The antibody Fv described here covers a mostly helical surface of an Hpt domain-containing protein from Treponema sp., where charged side chains lie next to exposed leucines and a phenylalanine. All structures and binding outcomes below come from computation, and none from experiment.

Target sequence: MTIRECYEKSGEDFNEVYERLLSEDRIIRFAIKFFETPEFSELEKALEEKNADAAFRAAHTFKGNALSMGFLVLAQKVSDIVELLRPRPSAEPGLDEALALFKDFKTEYERIKDIFQELQ

Starting Fv: VH: QVQLEQSGAEVKKPGSSVKVSCKASGPTSDDYIISWVRQAPGQGLEWMGRIDPETDITNYAQKFQGRVTFTADKSTATSYMELRSLKSEDTAVYYCARTTIDPTKTGIYVWGLGTTVTVSS VL: DIVMTQSPLSLPVIPGEPASISCRSSQSLLSSNEYDYLDWYLQKPGQSPQLLIYLASNRDSGVPDRFSGSGSGTDFTLTISRVEAEDVGVYYCLQNDPSRSSTFGGGTKLEIK

This is the structural model for those sequences.
Amino acid sequence: MTIRECYEKSGEDFNEVYERLLSEDRIIRFAIKFFETPEFSELEKALEEKNADAAFRAAHTFKGNALSMGFLVLAQKVSDIVELLRPRPSAEPGLDEALALFKDFKTEYERIKDIFQELQ
Amino acid sequence: QVQLEQSGAEVKKPGSSVKVSCKASGPTSDDYIISWVRQAPGQGLEWMGRIDPETDITNYAQKFQGRVTFTADKSTATSYMELRSLKSEDTAVYYCARTTIDPTKTGIYVWGLGTTVTVSS
Amino acid sequence: DIVMTQSPLSLPVIPGEPASISCRSSQSLLSSNEYDYLDWYLQKPGQSPQLLIYLASNRDSGVPDRFSGSGSGTDFTLTISRVEAEDVGVYYCLQNDPSRSSTFGGGTKLEIK
């Protein structure tokens, strides 16, 4: 599959990403790198260990990377997790709720990852 | 750490052209954009434009459209700014500067030391 | 081109006191990817500019935490929680959306009273 076809199959807007990154070859390199970065596994581990600070940092970094690549559905799902984990003086982090949302987020992540594994 | 080495100071007459070079040294494996910024004596910073060395795509500030040309030679890690039809108002320090192409890290994080261009009769 | 308006033009401060610098854009800087492409730079006397803040609120590496950026859309603020003598210089905001031409604000000179 081409990089454009991968974006279309994902339901994301390739043209929006191209306008910002300017090169298909660059988008390909960044897409490959996106699925190699450790933030997904770090978030999963931090949630399992109930480490709210580590989970927040991993989720926040992942959200930025997803927005950079134009994975807007994925970015929204992790954004909901970011807001549950954001440090607040008046509230405990919502670790149980974040872990519940993580299941749906993981499903979307793996769906997109599988599509981009077909990248030529 | 990447460093930007600019060509030396220039004294030019009105109506002539100037070409300033900007060579990157140090680790250069990342994708990046070269911006050109000038500062007239006692004035603020003025954005002139940018070039993507991978694609040669340029964006020029409207004020400089038709007078400026940016080029890049990826093989030598060198970028060039040519400003034509010089006027006394073009007397300034000209900076090259670098940012990553990554839209999550868009700040201009590396600056050259600047090249002084003086335009006088 | 987007117009960037900074205020104040000159900001005399007492060391140890807070300071705020405003930057306003003629159009929203919030992009479709939910980033505000607004940077802050400091130019100390005789030096090249240096990055302080990118994407409205992110400090660059090595920038002290007394510097913070806030705002979204058209109105942005740089705040220095406790001004130090080394903070003197001219502060510039930059609209730096990679999909369009960029624009500097006119600058704010911070000086010690």
């Amino acid at each position: 599959m081409t990089i454009r076809e991968c974006y279309e199959k994902s339901g994301e807007d390739f043209n929006e990403v191209y306008e910002r990154l300017l090169s298909e070859d660059r988008i390909i390199r960044f897409a490959i790198k996106f699925f190699e970065t450790p933030e997904f596994s770090e978030l999963e581990k931090a949630l399992e260990e109930k480490n709210a600070d580590a989970a927040f940092r991993a989720a926040h970094t992942f959200k930025g990377n997803a927005l950079s690549m134009g994975f807007l559905v994925l970015a929204q799902k992790v954004s909901d997790i970011v807001e549950l984990l954001r440090p607040r003086p008046s509230a405990e982090p919502g670790l149980d709720e974040a872990l519940a949302l993580f299941k749906d987020f993981k499903t979307e992540y793996e769906r997109i990852k599988d599509i981009f594994q077909e990248l030529q | 750490q990447v460093q930007l080495e600019q060509s030396g100071a220039e004294v030019k007459k009105p109506g002539s052209s100037v070409k300033v070079s900007c060579k990157a040294s140090g680790p250069t494996s990342d994708d990046y954009i070269i911006s050109w910024v000038r500062q007239a004596p006692g004035q603020g910073l003025e954005w002139m434009g940018r070039i993507d060395p991978e694609t040669d795509i340029t964006n020029y500030a409207q004020k400089f459209q038709g007078r400026v040309t940016f080029t890049a030679d990826k093989s030598t890690a060198t970028s060039y700014m040519e400003l034509r039809s010089l006027k006394s108002e073009d007397t300034a320090v000209y900076y090259c500067a670098r940012t990553t192409i990554d839209p999550t890290k868009t700040g201009i994080y590396v600056w050259g030391l600047g090249t002084t261009v003086t335009v006088s009769s | 081109d987007i117009v960037m308006t900074q205020s104040p033009l000159s900001l005399p401060v007492i060391p140890g006191e807070p300071a705020s610098i405003s930057c306003r854009s003629s159009q929203s800087l919030l992009s479709s990817n939910e980033y505000d492409y607004l940077d802050w730079y400091l130019q100390k006397p005789g030096q090249s500019p240096q990055l302080l803040i990118y994407l409205a609120s992110n400090r660059d590496s090595g920038v002290p935490d007394r510097f913070s950026g806030s705002g979204s859309g058209t109105d942005f603020t740089l705040t220095i929680s406790r001004v130090e003598a080394e903070d003197v210089g001219v502060y510039y905001c930059l609209q730096n959306d990679p999909s369009r031409s960029s624009t500097f604000g006119g600058g704010t000179k911070l000086e010690i009273k």

Binder residues carry the prefix HC (heavy chain) or LC (light chain), and residues without a prefix belong to the target. Numbering is sequential along each chain and follows no antibody scheme.

In the starting model, HC Asp31 and HC Glu54 form salt bridges with Arg26 and Arg29, and HC Asp52 also pairs with Arg26. CDR-H3 lies across Leu21, Phe30 and Ser68, while CDR-L1 reaches Glu16, Gly64 and Leu67. Each candidate is made from and compared with the template, meaning the best design so far.

The first candidate changes HC aspartate 52 to asparagine and LC tyrosine 35 to phenylalanine, and computed binding goes down sharply. In the template, HC Asp52 in CDR-H2 rests against Leu22 as it pairs with Arg26, and LC Tyr35 in CDR-L1 lies on Leu67 and hydrogen-bonds to the Gly64 backbone. Both mutations roughly preserve shape, but one removes a charge and the other a hydroxyl. The variant cannot be placed reliably on the target, and either loss could be responsible.

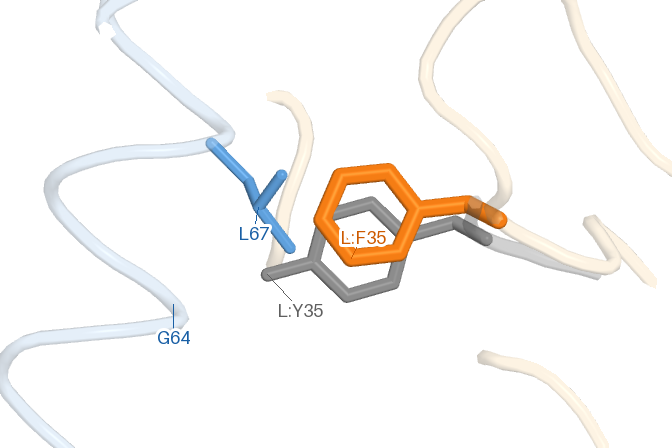
LC tyrosine 35 to phenylalanine, laid onto the template's pose near target Gly64 and Leu67, with the old side chain gray, the new one orange and target residues blue. Throughout, dashed lines are the polar contacts of just the one model drawn; the text counts only contacts that most of the models share.

Mutating HC aspartate 31 to arginine together with HC threonine 55 to tryptophan greatly reduces predicted binding. The first puts a positive charge where CDR-H1 pairs with Arg26 and Arg29, so repulsion is plausible. The second adds a large ring at a CDR-H2 site that only grazes Leu22 and Ser23. No dependable pose emerges to help separate these effects.

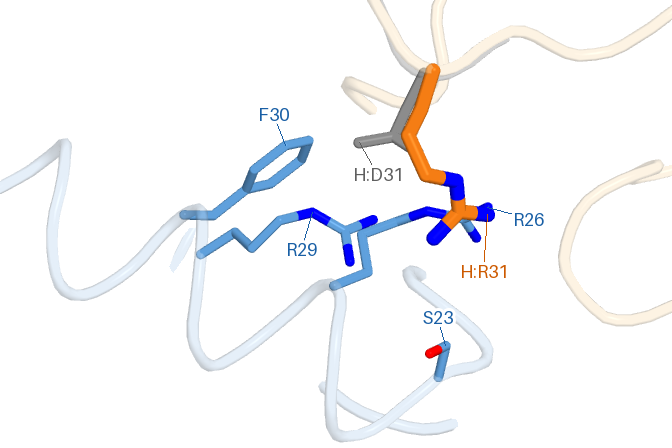
HC aspartate 31 to arginine, laid onto the template's pose beside target Ser23, Arg26, Arg29 and Phe30.

With HC isoleucine 101 changed to tyrosine, predicted binding is essentially unchanged. The ring occupies the same CDR-H3 site against Leu21, Arg26 and Phe30. Nearby, HC Asp102 gains a salt bridge to Lys33 and HC Pro103 reaches Phe30, but packing on Leu22, Arg26 and Gly64 is lost at other binder positions. The site appears to accept a larger side chain without profiting from it, and the template stays.

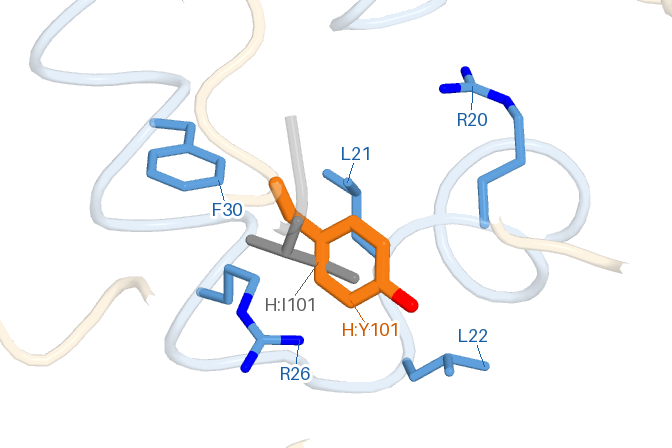
HC isoleucine 101 to tyrosine among target Leu21, Arg26 and Phe30.

Changing HC isoleucine 101 to lysine makes the modelled interaction weaker. The resulting pose is too uncertain for its contacts to be read. Since isoleucine and tyrosine both fit here, charge is the likely difficulty: lysine would bring an ammonium group to the nonpolar Leu21 and Phe30, next to the already positive Arg26.

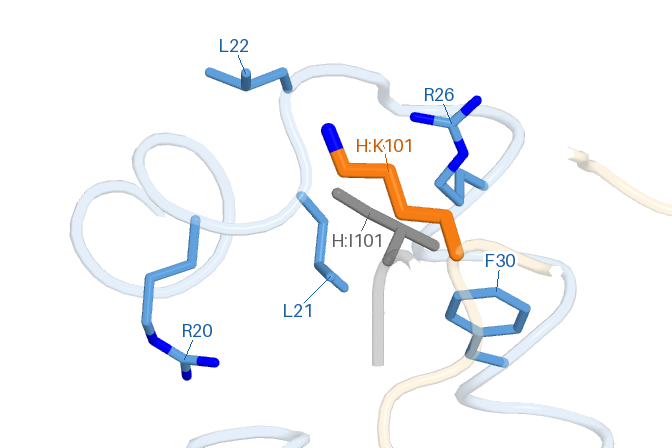
HC isoleucine 101 to lysine, with target Leu21, Arg26 and Phe30.

The next candidate combines HC aspartate 31 to valine with HC aspartate 102 to arginine, and computed binding goes down. Valine cannot keep the salt bridges to Arg26 and Arg29. Arginine replaces a short acid that hydrogen-bonds to Ser68 with a long cation. Both make the heavy chain less complementary to a basic surface, which may explain the result, although the model settles on no clear pose.

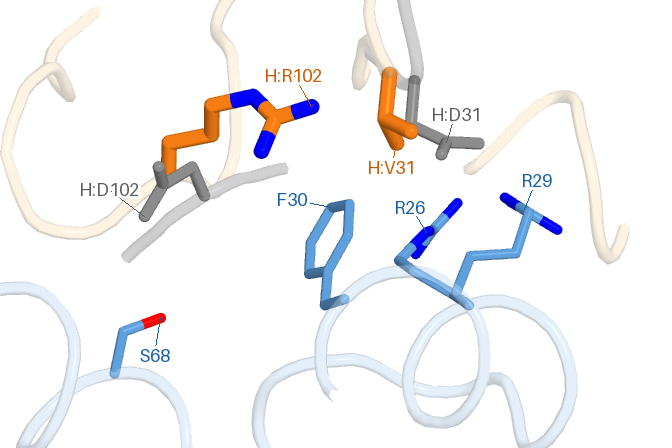
HC aspartate 31 to valine and HC aspartate 102 to arginine, with target Arg26, Arg29, Phe30 and Ser68.

When HC aspartate 31 goes to glutamine and LC tyrosine 35 to histidine, predicted binding is reduced. Glutamine is polar but offers Arg26 and Arg29 no countercharge. Histidine is shorter than tyrosine and a less oily partner for Leu67. The new contacts are uncertain. Every replacement of HC Asp31 so far accompanies a loss, which suggests that the acid matters, though each comes with a second mutation.

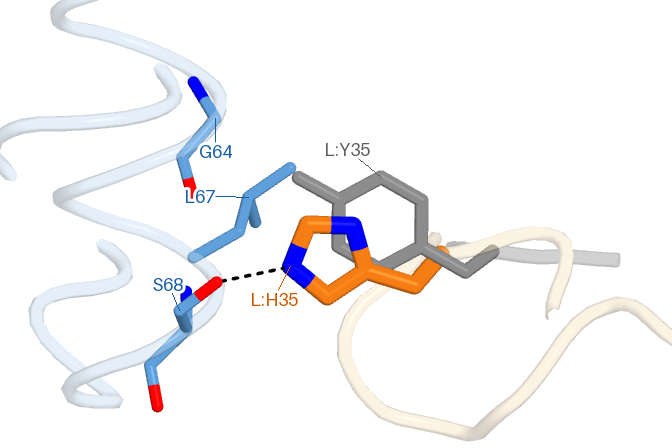
LC tyrosine 35 to histidine beside target Gly64, Leu67 and Ser68.

LC asparagine 33 to leucine leaves computed binding about where it is. The asparagine, in CDR-L1, only brushes Glu16, Arg20 and Leu67, whereas leucine settles against Arg20. That added contact seems too modest to matter, and the mutation is not kept.

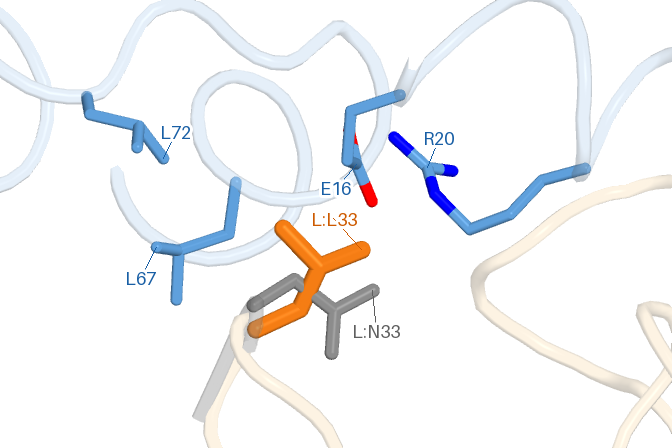
LC asparagine 33 to leucine near target Glu16, Arg20, Leu67 and Leu72.

LC tyrosine 35 to isoleucine improves predicted binding. Isoleucine gives up the hydrogen bond to the Gly64 backbone and sits against both Leu67 and Ser68. CDR-H3 adjusts too: HC Asp102 and HC Pro103 take over contact with Phe30 from HC Ile101, the HC Pro103 backbone hydrogen-bonds to Ser68, and HC Thr104 leaves Gly64. A compact aliphatic side chain may let both loops fit this helix more closely, and the tyrosine's hydrogen bond is evidently dispensable. This candidate becomes the template.

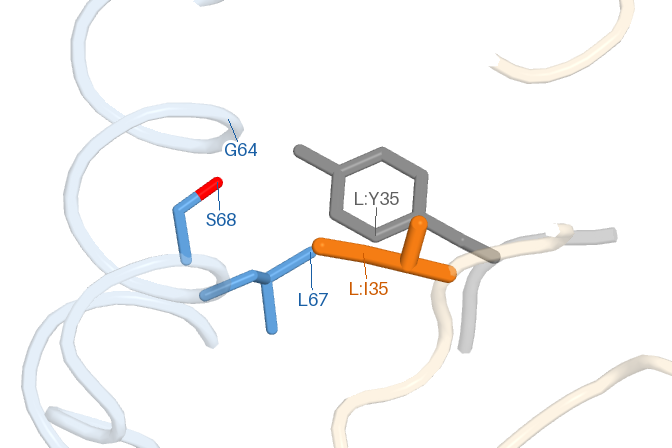
LC tyrosine 35 to isoleucine beside target Gly64, Leu67 and Ser68.

In CDR-L3, mutating LC serine 99 to arginine makes the modelled interaction neither stronger nor weaker. Serine touches Glu19, and arginine keeps that contact while adding a salt bridge to Glu16. It also lies against Arg20, where the closeness of like charges may cancel the gain. The template keeps its serine.

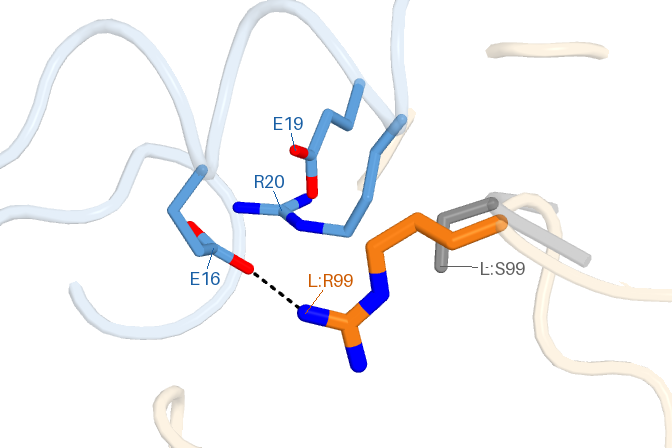
LC serine 99 to arginine, with target Glu16, Glu19 and Arg20.

Pairing HC proline 103 to histidine with LC proline 98 to tryptophan makes the modelled interaction much weaker. Histidine retains the backbone hydrogen bond to Ser68 but loses the proline's packing against Leu21, Phe30, Ser68 and Met69. Tryptophan spreads from Arg20 onto Leu21 and Leu22, while HC Ile101 and HC Asp52 lose their respective contacts with those leucines. The large ring may be displacing the heavy chain, and removing prolines may loosen both loops, but neither mutation can be singled out.

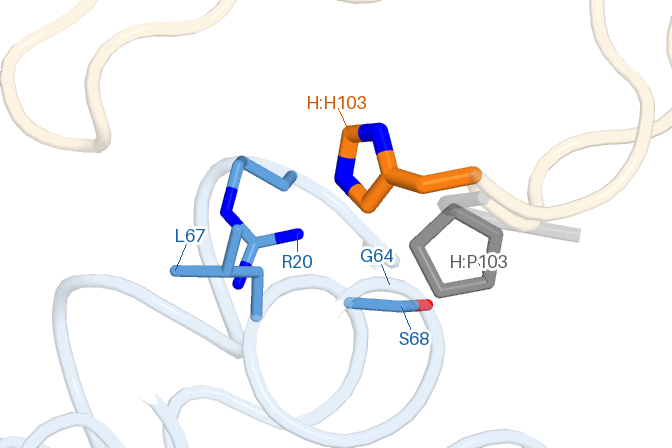
HC proline 103 to histidine, with the old binder laid onto the new pose near target Arg20, Gly64, Leu67 and Ser68.

Within CDR-H2, HC threonine 55 to serine comes with HC isoleucine 57 to lysine, and computed binding goes up. The serine, like the threonine, stays at the fringe of Leu22. The lysine preserves the isoleucine's packing on Leu22 and adds hydrogen bonds to Tyr18 and the Leu22 backbone. A hydrocarbon stem with a donor at its tip plausibly suits this mixed site, although the lysine is not tested alone. Both mutations pass into the template.

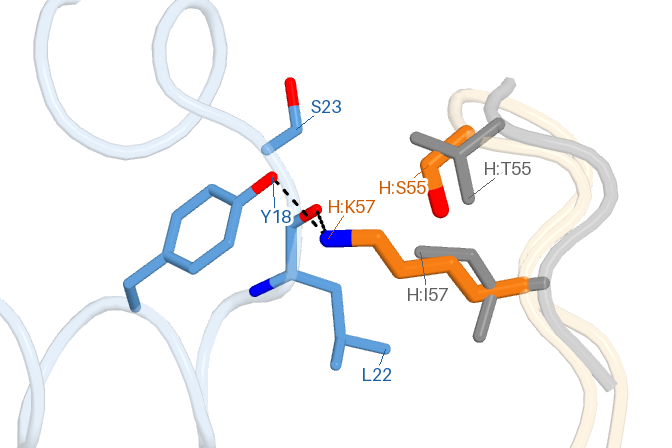
HC isoleucine 57 to lysine and HC threonine 55 to serine, with target Tyr18, Leu22 and Ser23.

For LC asparagine 33 to valine plus LC tyrosine 37 to arginine, predicted binding is reduced. In the current template, both original residues lean on Arg20. Valine touches Leu72 instead, the new arginine brings a positive charge close to Arg20, and HC Pro103 loses its packing on Ser68. Lost cover and added repulsion at Arg20 could both contribute.

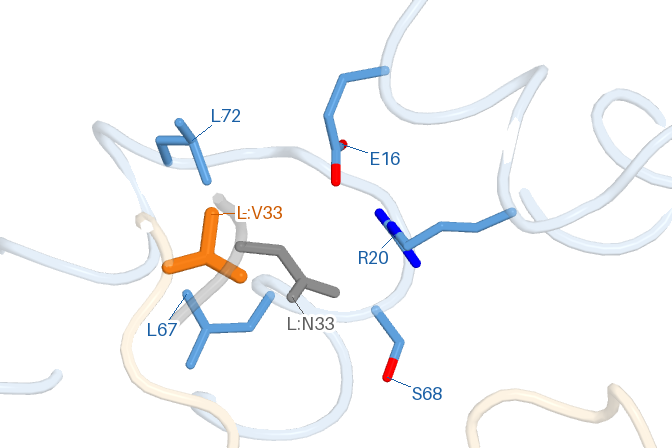
LC asparagine 33 to valine near target Arg20, Leu67 and Leu72.

Changing LC serine 31 to asparagine has no appreciable effect on computed binding. Serine skims Glu16, and asparagine makes only glancing contact with Glu16 and Arg20. This CDR-L1 position seems too peripheral for a small polar swap to count, so the template stands.

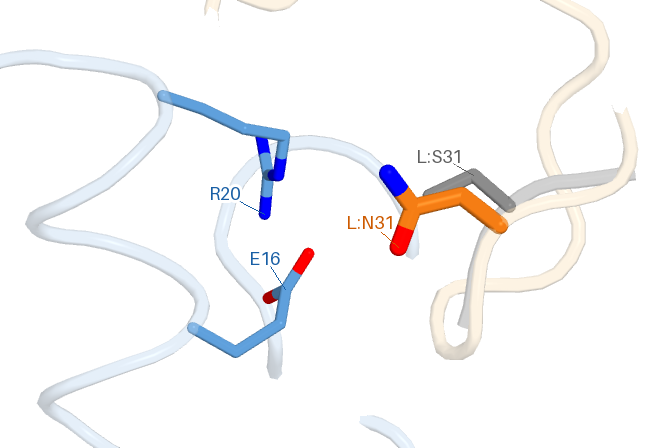
LC serine 31 to asparagine beside target Glu16 and Arg20.

A candidate with HC proline 103 to arginine and LC asparagine 33 to isoleucine roughly matches the template in predicted binding. Arginine stays against Ser68 but loses the backbone hydrogen bond and the contact with Phe30. Isoleucine keeps Arg20 and adds Leu67. Elsewhere, LC Glu34 gains a salt bridge to Lys63, while LC Ile35 leaves Leu67 and LC Pro98 leaves Arg20. Gains and losses appear to balance, and neither mutation is carried forward.

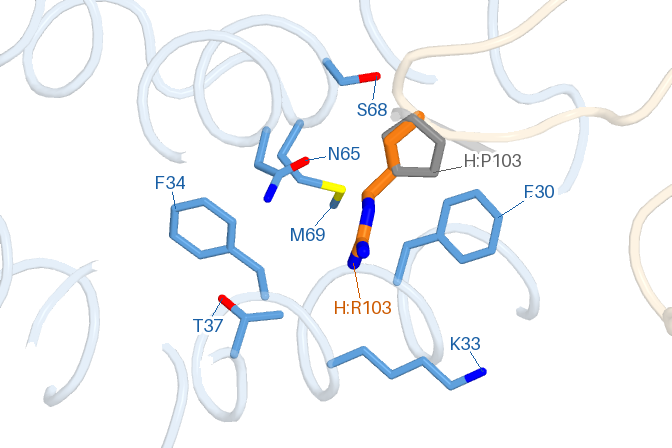
HC proline 103 to arginine among target Phe30, Lys33, Asn65, Ser68 and Met69.

With HC proline 103 to serine and LC proline 98 to glutamate, the modelled interaction gets weaker. Serine holds the backbone hydrogen bond to Ser68 but trades packing on Phe30 and Ser68 for Met69. Glutamate lies against Arg20 as the proline does, without forming the salt bridge its charge might suggest. Lost packing or more flexible loops could account for the decline.

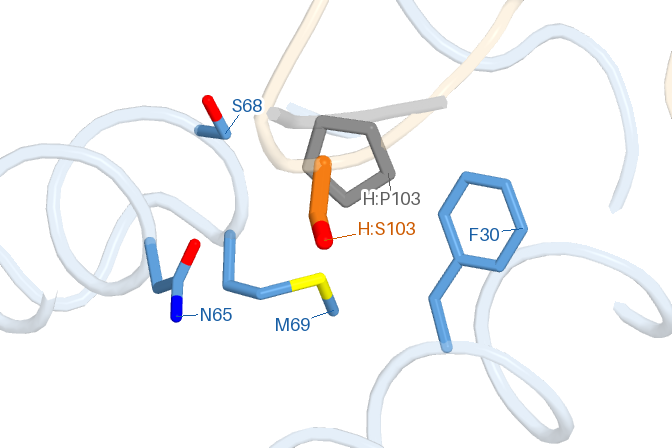
HC proline 103 to serine, with target Phe30, Asn65, Ser68 and Met69.

Combining HC isoleucine 108 to threonine with LC glutamate 34 to glutamine makes the modelled interaction stronger. Neither residue at HC position 108 in CDR-H3 makes lasting contact with the target, and the glutamine rests on Leu67 just as the glutamate does. The differences appear elsewhere: HC Asp102 gains packing on Phe30 and a salt bridge to Lys33, HC Thr104 hydrogen-bonds to Lys33, and HC Pro103 loses its backbone bond to Ser68. The mutated residues' own contacts do not explain the gain, so an indirect shift of CDR-H3 is a possibility. The template takes on both mutations.

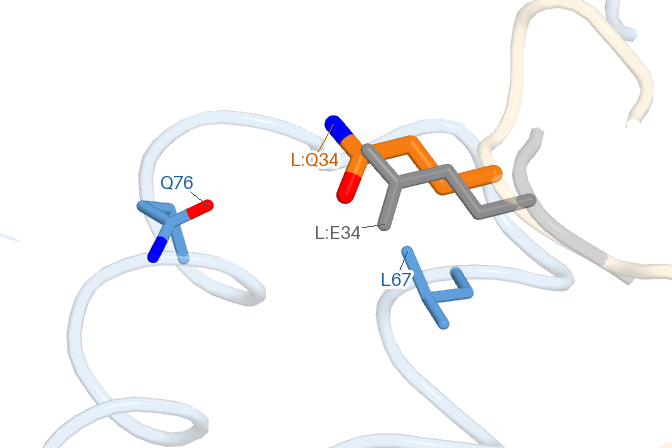
LC glutamate 34 to glutamine beside target Leu67 and Gln76.

HC isoleucine 33 to valine, joined by LC asparagine 33 to tryptophan, sends computed binding down steeply. In CDR-H1, valine loses the isoleucine's faint contact with Leu22. Where the asparagine meets only Arg20, tryptophan hydrogen-bonds to Glu16 and also covers Val17, Leu67, Gly70 and Leu72. These contacts do not account for the loss, which shows that a wider footprint need not mean better predicted binding. The template is retained.

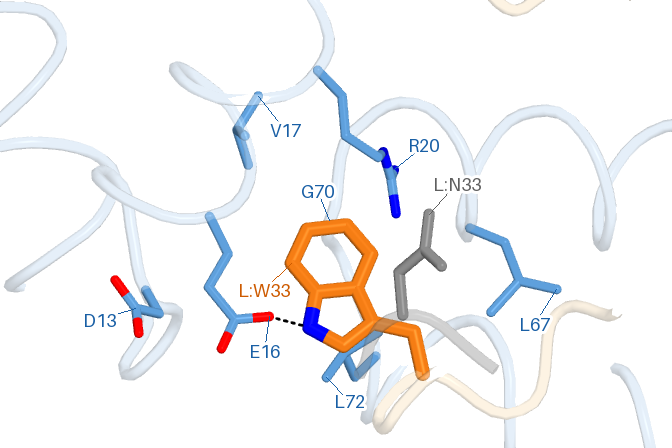
LC asparagine 33 to tryptophan among target Glu16, Val17, Arg20, Leu67, Gly70 and Leu72.

The best design overall carries HC threonine 55 to serine, HC isoleucine 57 to lysine, HC isoleucine 108 to threonine, LC glutamate 34 to glutamine and LC tyrosine 35 to isoleucine. Its predicted binding is greatly improved over the start, and its interface is modelled with moderate confidence.

Final Fv: VH: QVQLEQSGAEVKKPGSSVKVSCKASGPTSDDYIISWVRQAPGQGLEWMGRIDPESDKTNYAQKFQGRVTFTADKSTATSYMELRSLKSEDTAVYYCARTTIDPTKTGTYVWGLGTTVTVSS VL: DIVMTQSPLSLPVIPGEPASISCRSSQSLLSSNQIDYLDWYLQKPGQSPQLLIYLASNRDSGVPDRFSGSGSGTDFTLTISRVEAEDVGVYYCLQNDPSRSSTFGGGTKLEIK

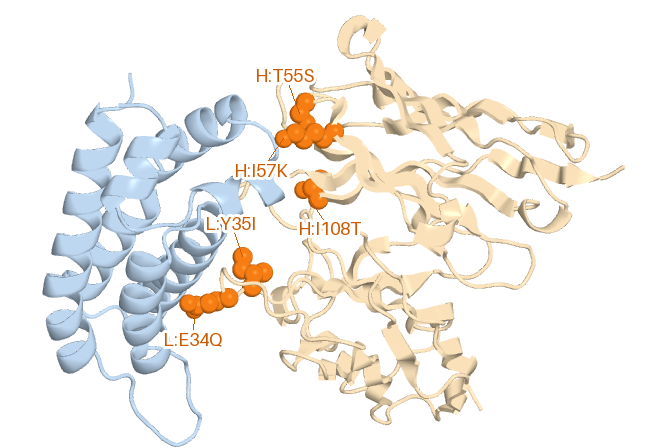
The whole final complex, with the target pale blue, the binder pale orange and side chains that differ from the start as orange spheres.

Against this target, the predictions favor acids at HC 31, 52 and 54, facing the basic patch of Arg26 and Arg29. In CDR-H3 they favor an uncharged, largely hydrophobic residue at HC 101 over Leu21 and Phe30, with HC Asp102 and HC Thr104 engaging Lys33 and HC Pro103 against Phe30 and Ser68. Lysine at HC 57, introduced with serine at HC 55, suits Tyr18 and Leu22. On the light chain they favor a compact aliphatic residue at LC 35 on Leu67, neutral glutamine at LC 34 when paired with threonine at HC 108, and uncharged packing around Arg20 from LC 33, 37 and 98.

The clearest thing to avoid is lysine at HC 101. Evidence from paired mutations also argues against removing the acids that face Arg26, placing arginine at LC 37 beside Arg20, or adding tryptophan at HC 55, LC 33 or LC 98.